Substitutions in a minibinder against a SpoIIAA-like protein

The target is a SpoIIAA-like protein from Bacteroidota: MPNITESYWLSEQQLLVTHISGDITRAEVEYWEDSLHQALAEIPDDTSFKIFINLYGFKATDLDAHKRFRTIVPATLATYGWKVGYVDLFAEEAKGLEIRYTRGIRCTGAAHVHQDDTKIDRYEAEFSSPRERFFTDPETARKWIEGLAM

The starting binder has 68 residues: MKKKKMSKKKKALLLKLIAKMKKKGKYAEAVDIVIRFIEGGNKTDKDADDLLDFLSKYYGVDPKLAEQ

Structure prediction before any mutation:
């Protein structure tokens, strides 16, 4: 089963879809980060977007890859005006996060997916909001984020 | 100076943690992380303590599971 590291800008839905799955090395995490930045670069200036972050099947190969991965979404979305609900889990890293609006672009909602229901149940209970949800099922998550008003 | 290898005590603690998480049928991602940590070799007690803090903080794994 092949690893997945891909990101797409769906302009008609104002939806950024990012997908990382499989046995992912640190290098593949970095490759995925590049794909995410490339998709974000396609967003026109002064545009709002929603993001679908699909980690279904993601298994980093070691702790170093996990640690590299965990900083990417929070750091990236902060540059588009979005503070993830779980930001306080990186108290030291959070001190360095600068909220800004790169090219006037704003993230307005997020859906996160991962297969581990223990993790997802905790994150949904502790860190969700009306505009940010955590799911174990990619289809349910996609439907929710597509229906979320801008 | 050479890095100290993880002690038998610390390794046994991590193996017990795996067993407890599996018995609960929960923490699937954390189980994978600990298994791969042990299999990776060249770990110290400091590395194991950092792992336990990581699991507690990001995955909600109670340290007392390893203590019984």
């Amino acid at each position: 089963m092949p690893n997945i590291t891909e990101s797409y800008w769906l302009s008609e839905q104002q939806l950024l879809v990012t997908h990382i799955s499989g046995d992912i090395t640190r290098a593949e995490v970095e490759y995925w980060e590049d794909s995410l930045h490339q998709a974000l670069a396609e967003i026109p200036d002064d545009t709002s977007f929603k993001i679908f972050i699909n980690l279904y099947g993601f298994k980093a190969t070691d702790l170093d890859a996990h640690k590299r991965f965990r900083t990417i979404v929070p750091a990236t979305l902060a540059t588009y005006g979005w503070k993830v609900g779980y930001v306080d889990l990186f108290a030291e890293e959070a001190k360095g996060l600068e909220i800004r609006y790169t090219r006037g672009i704003r993230c307005t909602g997020a859906a996160h997916v991962h297969q581990d229901d223990t993790k997802i149940d905790r994150y949904e209970a502790e860190f969700s909001s009306p505009r940010e949800r955590f799911f174990t099922d990619p289809e349910t998550a996609r439907k929710w984020i597509e229906g979320l008003a801008m | 100076m050479k890095k100290k290898k993880m002690s038998k005590k610390k390794k046994a603690l991590l193996l017990k943690l795996i067993a407890k998480m599996k018995k609960k049928g929960k923490y699937a991602e954390a189980v994978d992380i600990v298994i791969r940590f042990i299999e990776g070799g060249n770990k110290t007690d400091k590395d194991a303590d950092d792992l336990l803090d990581f699991l507690s903080k990001y995955y909600g794994v109670d340290p007392k599971l390893a203590e019984q």

The target site combines helical residues (L63, H66, K67, R70, L89, T118, K119, R122, Y123), the strand residue H114 and loop residues (D23, F58 to D62, F90, D116). The binder meets it with helix 2, the loop before it, and helix 3. Every structure and outcome here is computed, and none is measured. Each mutant is made from, and compared with, the best design so far, called the working design.

1. Is Y27E/R36H predicted to be a better binder, a worse one or an equivalent? A worse binder. In the starting design, loop residue Y27 rests against target T118, while R36 in helix 2 forms a salt bridge with target D23 and hydrogen bonds to the backbone of K59 and A60. The mutant has no reliable docked position. Histidine is shorter than arginine and mostly neutral, which may matter, but either substitution could be responsible.

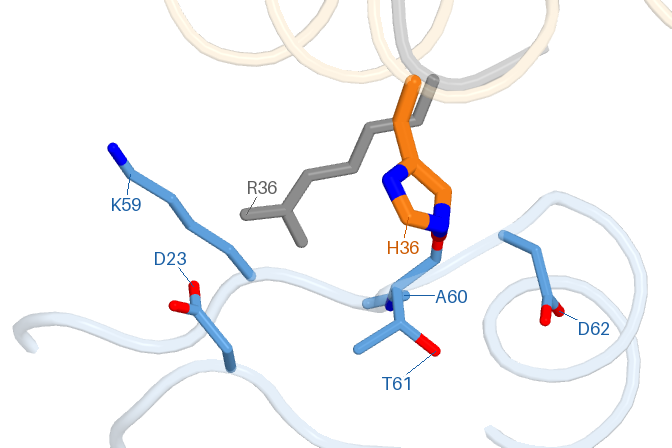
R36H beside target D23 and K59 to D62, with the old side chain gray, the new one orange and target residues blue. The close-ups each come from a single predicted structure, whose polar contacts are dashed; some don't hold up in repeat predictions, and the text doesn't count them.

2. Could D53E/Y59F give the binder a tighter hold on the target? Yes, the predicted hold is tighter. Both sit in helix 3. Position 53 makes no lasting target contact either way. Binder Y59 lies against target K119, and F59 adds contact with H66. Losing the hydroxyl may help the ring settle there, although D53E could also contribute. Both are carried forward.

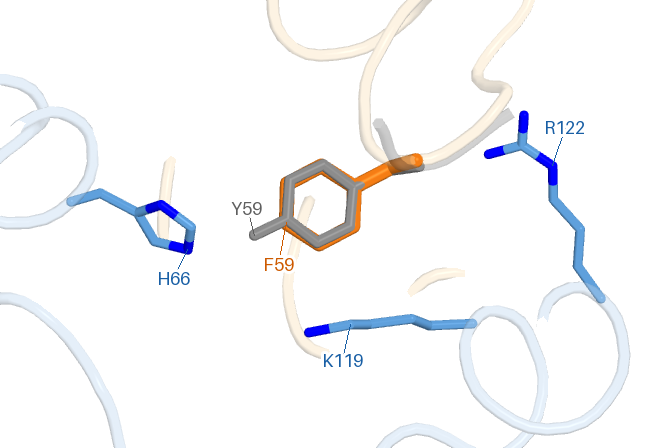
Y59F with target H66, K119 and R122.

3. Is Y58F predicted to improve on the working design? Yes, it is an improvement. This helix 3 residue keeps its backbone hydrogen bonds to target R122 and Y123, and its side chain, previously against F90, now also meets R70 and L89. A wholly nonpolar side chain probably suits these hydrophobic neighbours. Y58F is kept.

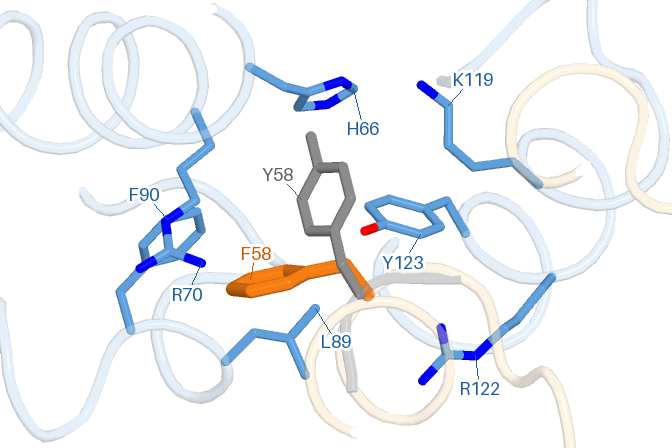
Y58F among target residues including R70, L89, F90, R122 and Y123.

4. Is it true that A28F would impair recognition of the target? True, predicted recognition is impaired. Binder A28, in helix 2, only grazes target D116, and phenylalanine merely brushes D116 and D117. A large nonpolar ring seems to have little to gain beside two carboxylates.

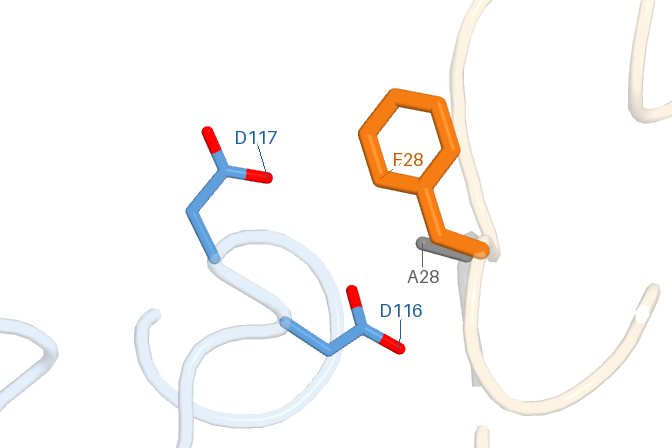
A28F near target D116 and D117.

5. How does A28H/L51M rate: better, worse or equivalent? It is predicted to be a much worse binder. Binder A28 sits near target D116, and L51 in helix 3 makes hydrophobic contact with target L63. The mutant cannot be placed with confidence, so the effects of extra bulk at 28 and a more flexible chain at 51 cannot be separated.

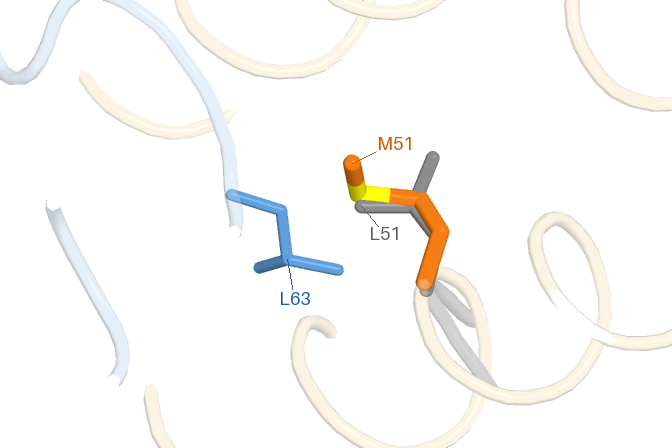
L51M with target L63.

6. Might A30V tighten the binder's hold? No, the modelled hold is far looser. Binder A30 in helix 2 hardly reaches target D116, yet valine leaves no dependable binding geometry. So faint a contact does not explain this. Valine is branched and less suited to helices, so it may disturb the binder's own fold.

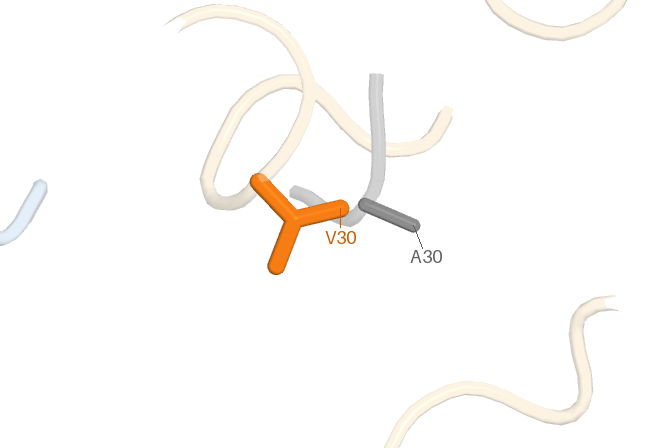
A30V, with no target residue near enough to be drawn.

7. Would K26L/R36Y be an advance on the working design? No, it is a large step backward in the prediction. Loop residue K26 leans on target T118, which leucine scarcely reaches. Y36 keeps a hydrogen bond to the target's A60 backbone and lies along A60 to L63, but loses the D23 salt bridge. Binder E29 also loses its hydrogen bond to target H114, and binder L51 and F54 leave target L63. The missing charge at 36 is a plausible cause, though K26L may share the blame.

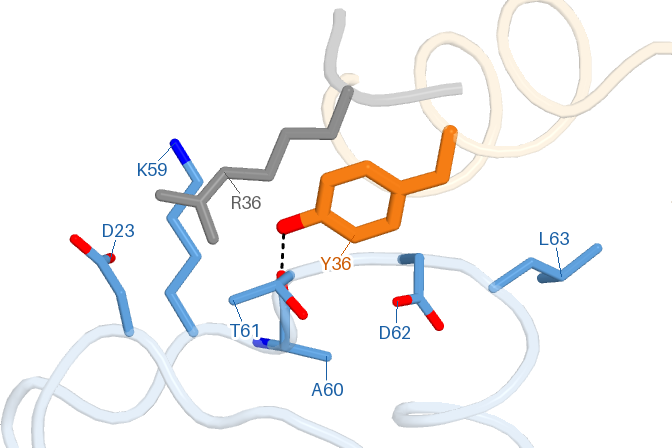
R36Y with target D23 and K59 to L63.

8. Is it fair to say that I33L/V34I would harm recognition? No, recognition is predicted to improve. In helix 2, I33 contacts target H66, whereas L33 only skims A60, D62 and L63 in this model. Position 34 has no consistent target contact before or after. The contacts do not explain the gain, which may come from packing within the binder. Both substitutions join the working design.

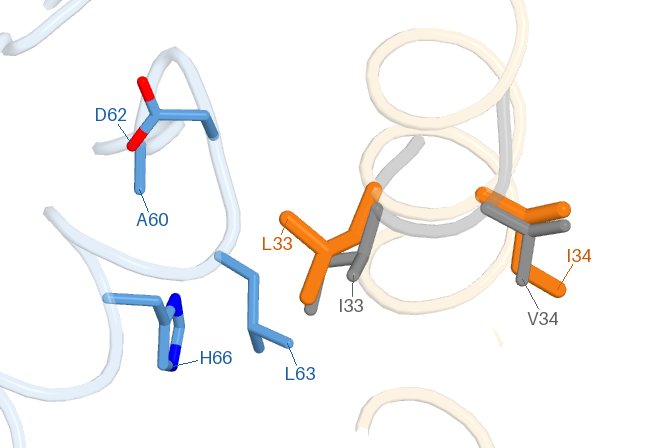
I33L/V34I with target A60, D62, L63 and H66.

9. Does E29R/R36V come out better, worse or equivalent? Far worse, as a predicted binder. E29 in helix 2 lies against target H66, H114 and D116 and forms a salt bridge with K119, while binder R36 pairs with target D23. The mutant reverses one charge, removes the other and has no convincing docked arrangement. Losing both salt bridges is a likely reason, but their shares are unknown.

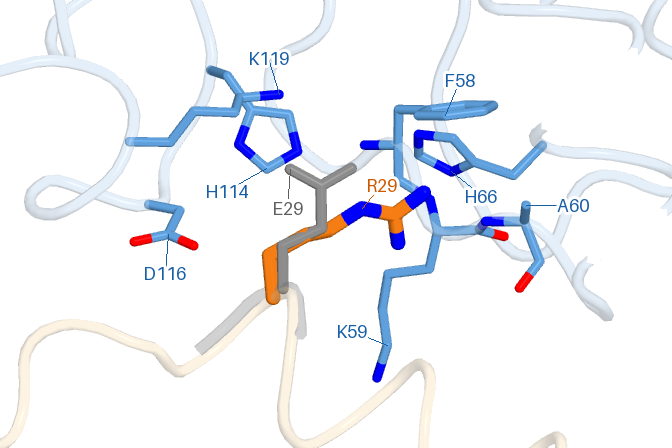
E29R laid onto the earlier design's pose, with target residues including H66, H114, D116 and K119.

10. Could F59K make the binder grip more tightly? No, the computed grip is much looser. Binder F59 rests on target K119, and with lysine there the complex is no longer confidently modelled. The substitution removes a ring and puts a positive charge near target K119 and R122, so lost packing and repulsion may both contribute.

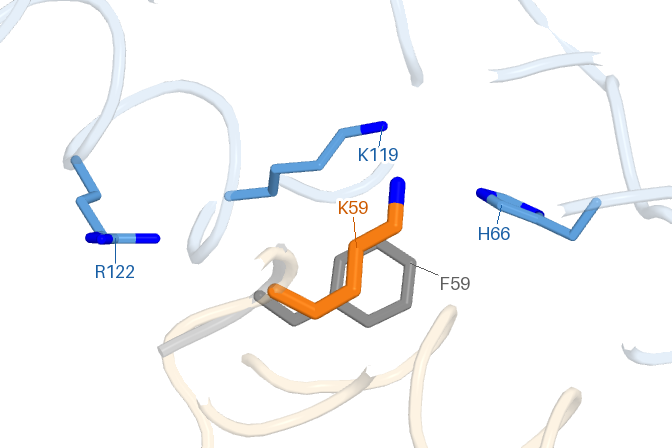
F59K laid onto the earlier design's pose, with target H66, K119 and R122.

11. Is F54Y expected to surpass the working design? Yes, it is a predicted improvement. Binder F54 in helix 3 lies against target L63, H66, K67 and R70. Tyrosine keeps all of these, reaches F90, and hydrogen bonds to both the side chain and the backbone of H66. These bonds appear to outweigh the one that binder R36 loses to the target's K59 backbone. F54Y is adopted.

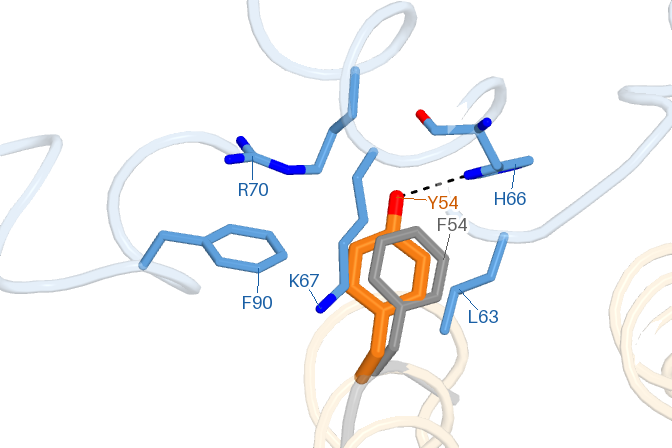
F54Y with target L63, H66, K67, R70 and F90.

12. Is it true that Y27N/R36F would weaken recognition? True, and the predicted loss is large. Binder N27 retains the backbone hydrogen bond to target T118 but not the packing. F36 lies against target D23, A60 and T61, without arginine's salt bridge or hydrogen bond. The binder shifts, L51 leaves target L63, and binder F58 loses its contacts with F90 and Y123. A ring seems a poor replacement for arginine's polar interactions, though Y27N may also count.

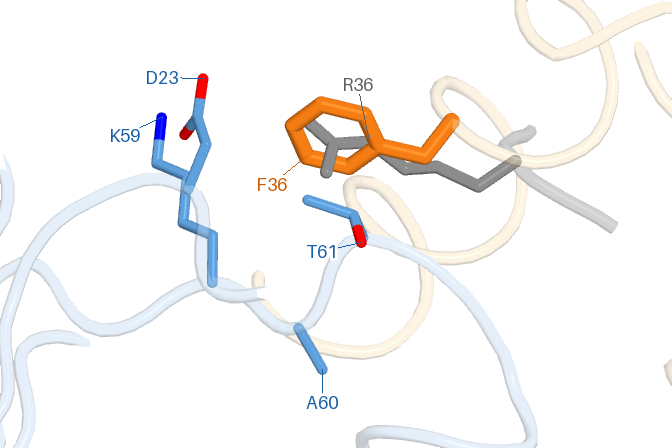
R36F with target D23, K59, A60 and T61.

13. Does Y27R/E29I make a better, worse or equivalent binder? A much worse one, by prediction. Binder Y27 contacts target T118, and E29 hydrogen bonds to H66 and H114 while pairing with K119. No trustworthy placement emerges for the mutant. Isoleucine cannot supply those polar side-chain interactions, which may explain the result, but Y27R is not tested alone.

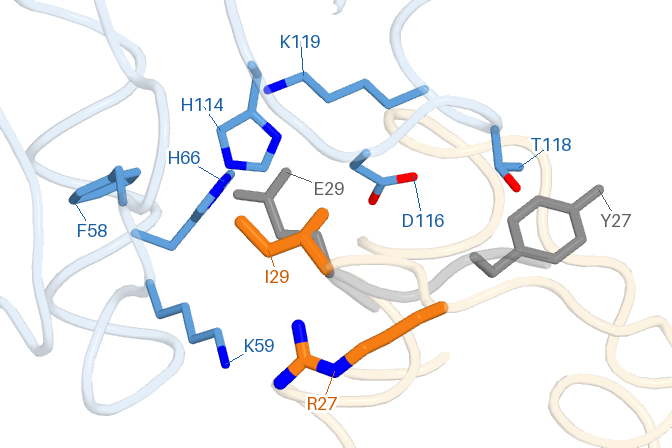
Y27R/E29I with target residues including H66, H114, D116, T118 and K119.

14. Could A28N/Y54D secure a firmer hold? No, the predicted hold is far weaker. Binder N28 keeps alanine's backbone hydrogen bond to target D116. D54 still bonds to target H66 and gains a salt bridge with R70, but gives up L63, K67 and F90. Binder L33 and F37 now meet L63, while E29 loses its bond to H66. The new charge pair probably cannot replace the ring's broad contact, although A28N may cost something too.

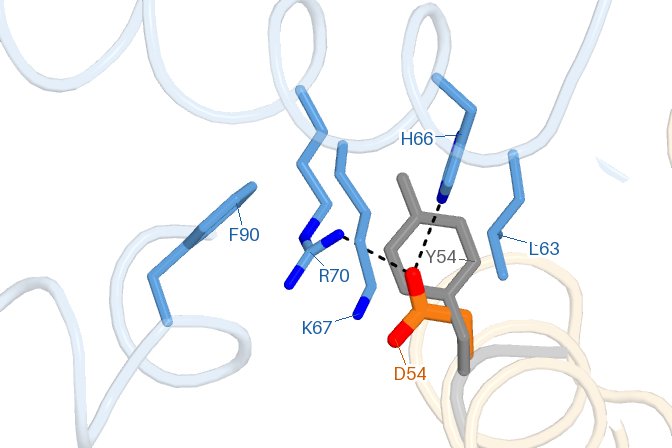
Y54D with target L63, H66, K67, R70 and F90.

15. Does the prediction put K26G ahead of the working design? No, it falls far behind. Binder K26 now makes only glancing contact with target T118, and glycine is similarly marginal to D117 and T118. These contacts do not account for the drop. Glycine may loosen the loop that positions binder Y27 and helix 2.

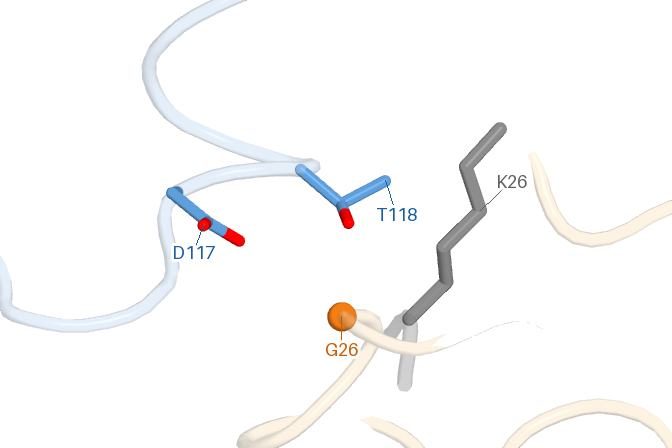
K26G near target D117 and T118.

16. Would it be true to say that A28L impairs recognition? True, modelled recognition suffers. The backbone hydrogen bond to target D116 remains, and leucine adds no contact of its own. Binder Y54 even gains a bond to target R70 and binder K57 meets L89, so the contacts leave the decline unexplained. Together with A28F, it suggests that this position prefers a small side chain.

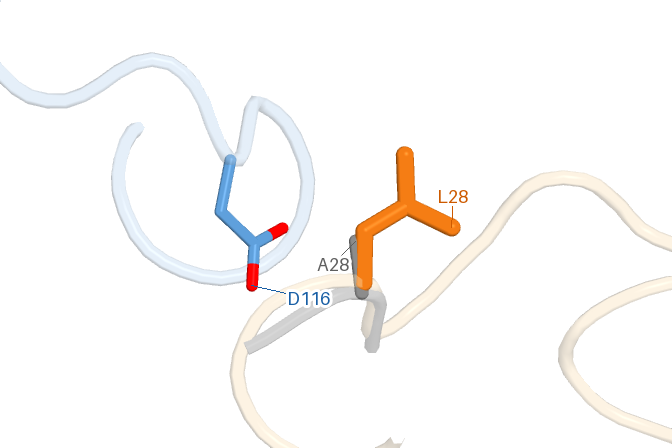
A28L beside target D116.

17. Is F58L better, worse or equivalent as a binder? It is predicted to be about equivalent. Binder L58 loses phenylalanine's contacts with target H66 and K119, but keeps R70, F90 and the backbone hydrogen bonds to R122 and Y123. A nonpolar side chain seems sufficient here, with or without a ring. The working design retains F58.

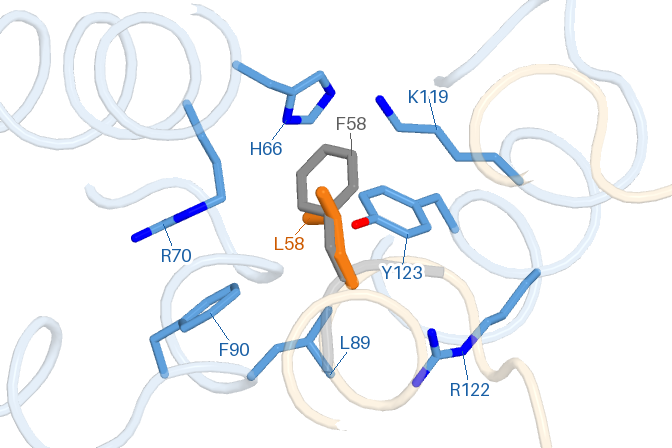
F58L among target residues including H66, R70, F90, K119, R122 and Y123.

The best design overall carries I33L/V34I/D53E/F54Y/Y58F/Y59F. It is predicted to bind far better than the starting design, and its interface is modelled with confidence.

Its sequence is: MKKKKMSKKKKALLLKLIAKMKKKGKYAEAVDLIIRFIEGGNKTDKDADDLLEYLSKFFGVDPKLAEQ

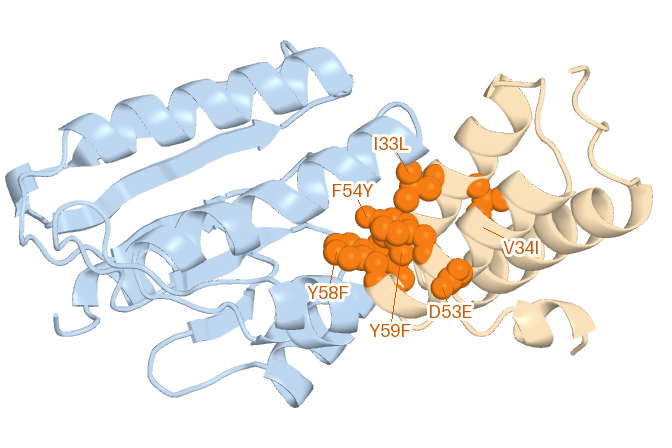
The whole final complex, with the target pale blue, the binder pale orange and side chains that differ from the start as orange spheres.

The predictions favor a binder with charged contacts on helix 2 and broad packing on helix 3. On helix 2, they favor glutamate at 29 for target H66, H114 and K119, and arginine at 36 for D23 and the A60 backbone, although both were only replaced alongside other substitutions. Binder D32 also pairs with target K59, and L33 ends up against H66. On helix 3, they favor leucine at 51 against target L63, tyrosine at 54 to pack and hydrogen bond at H66, phenylalanine or leucine at 58 against R70 and F90, and phenylalanine at 59 against H66 and K119. The loop does best with K26 and Y27 left in place beside target T118. The models discourage glycine at 26, larger side chains at 28, valine at 30, lysine at 59, and mutants that give up the charges at 29 and 36 or the ring at 54.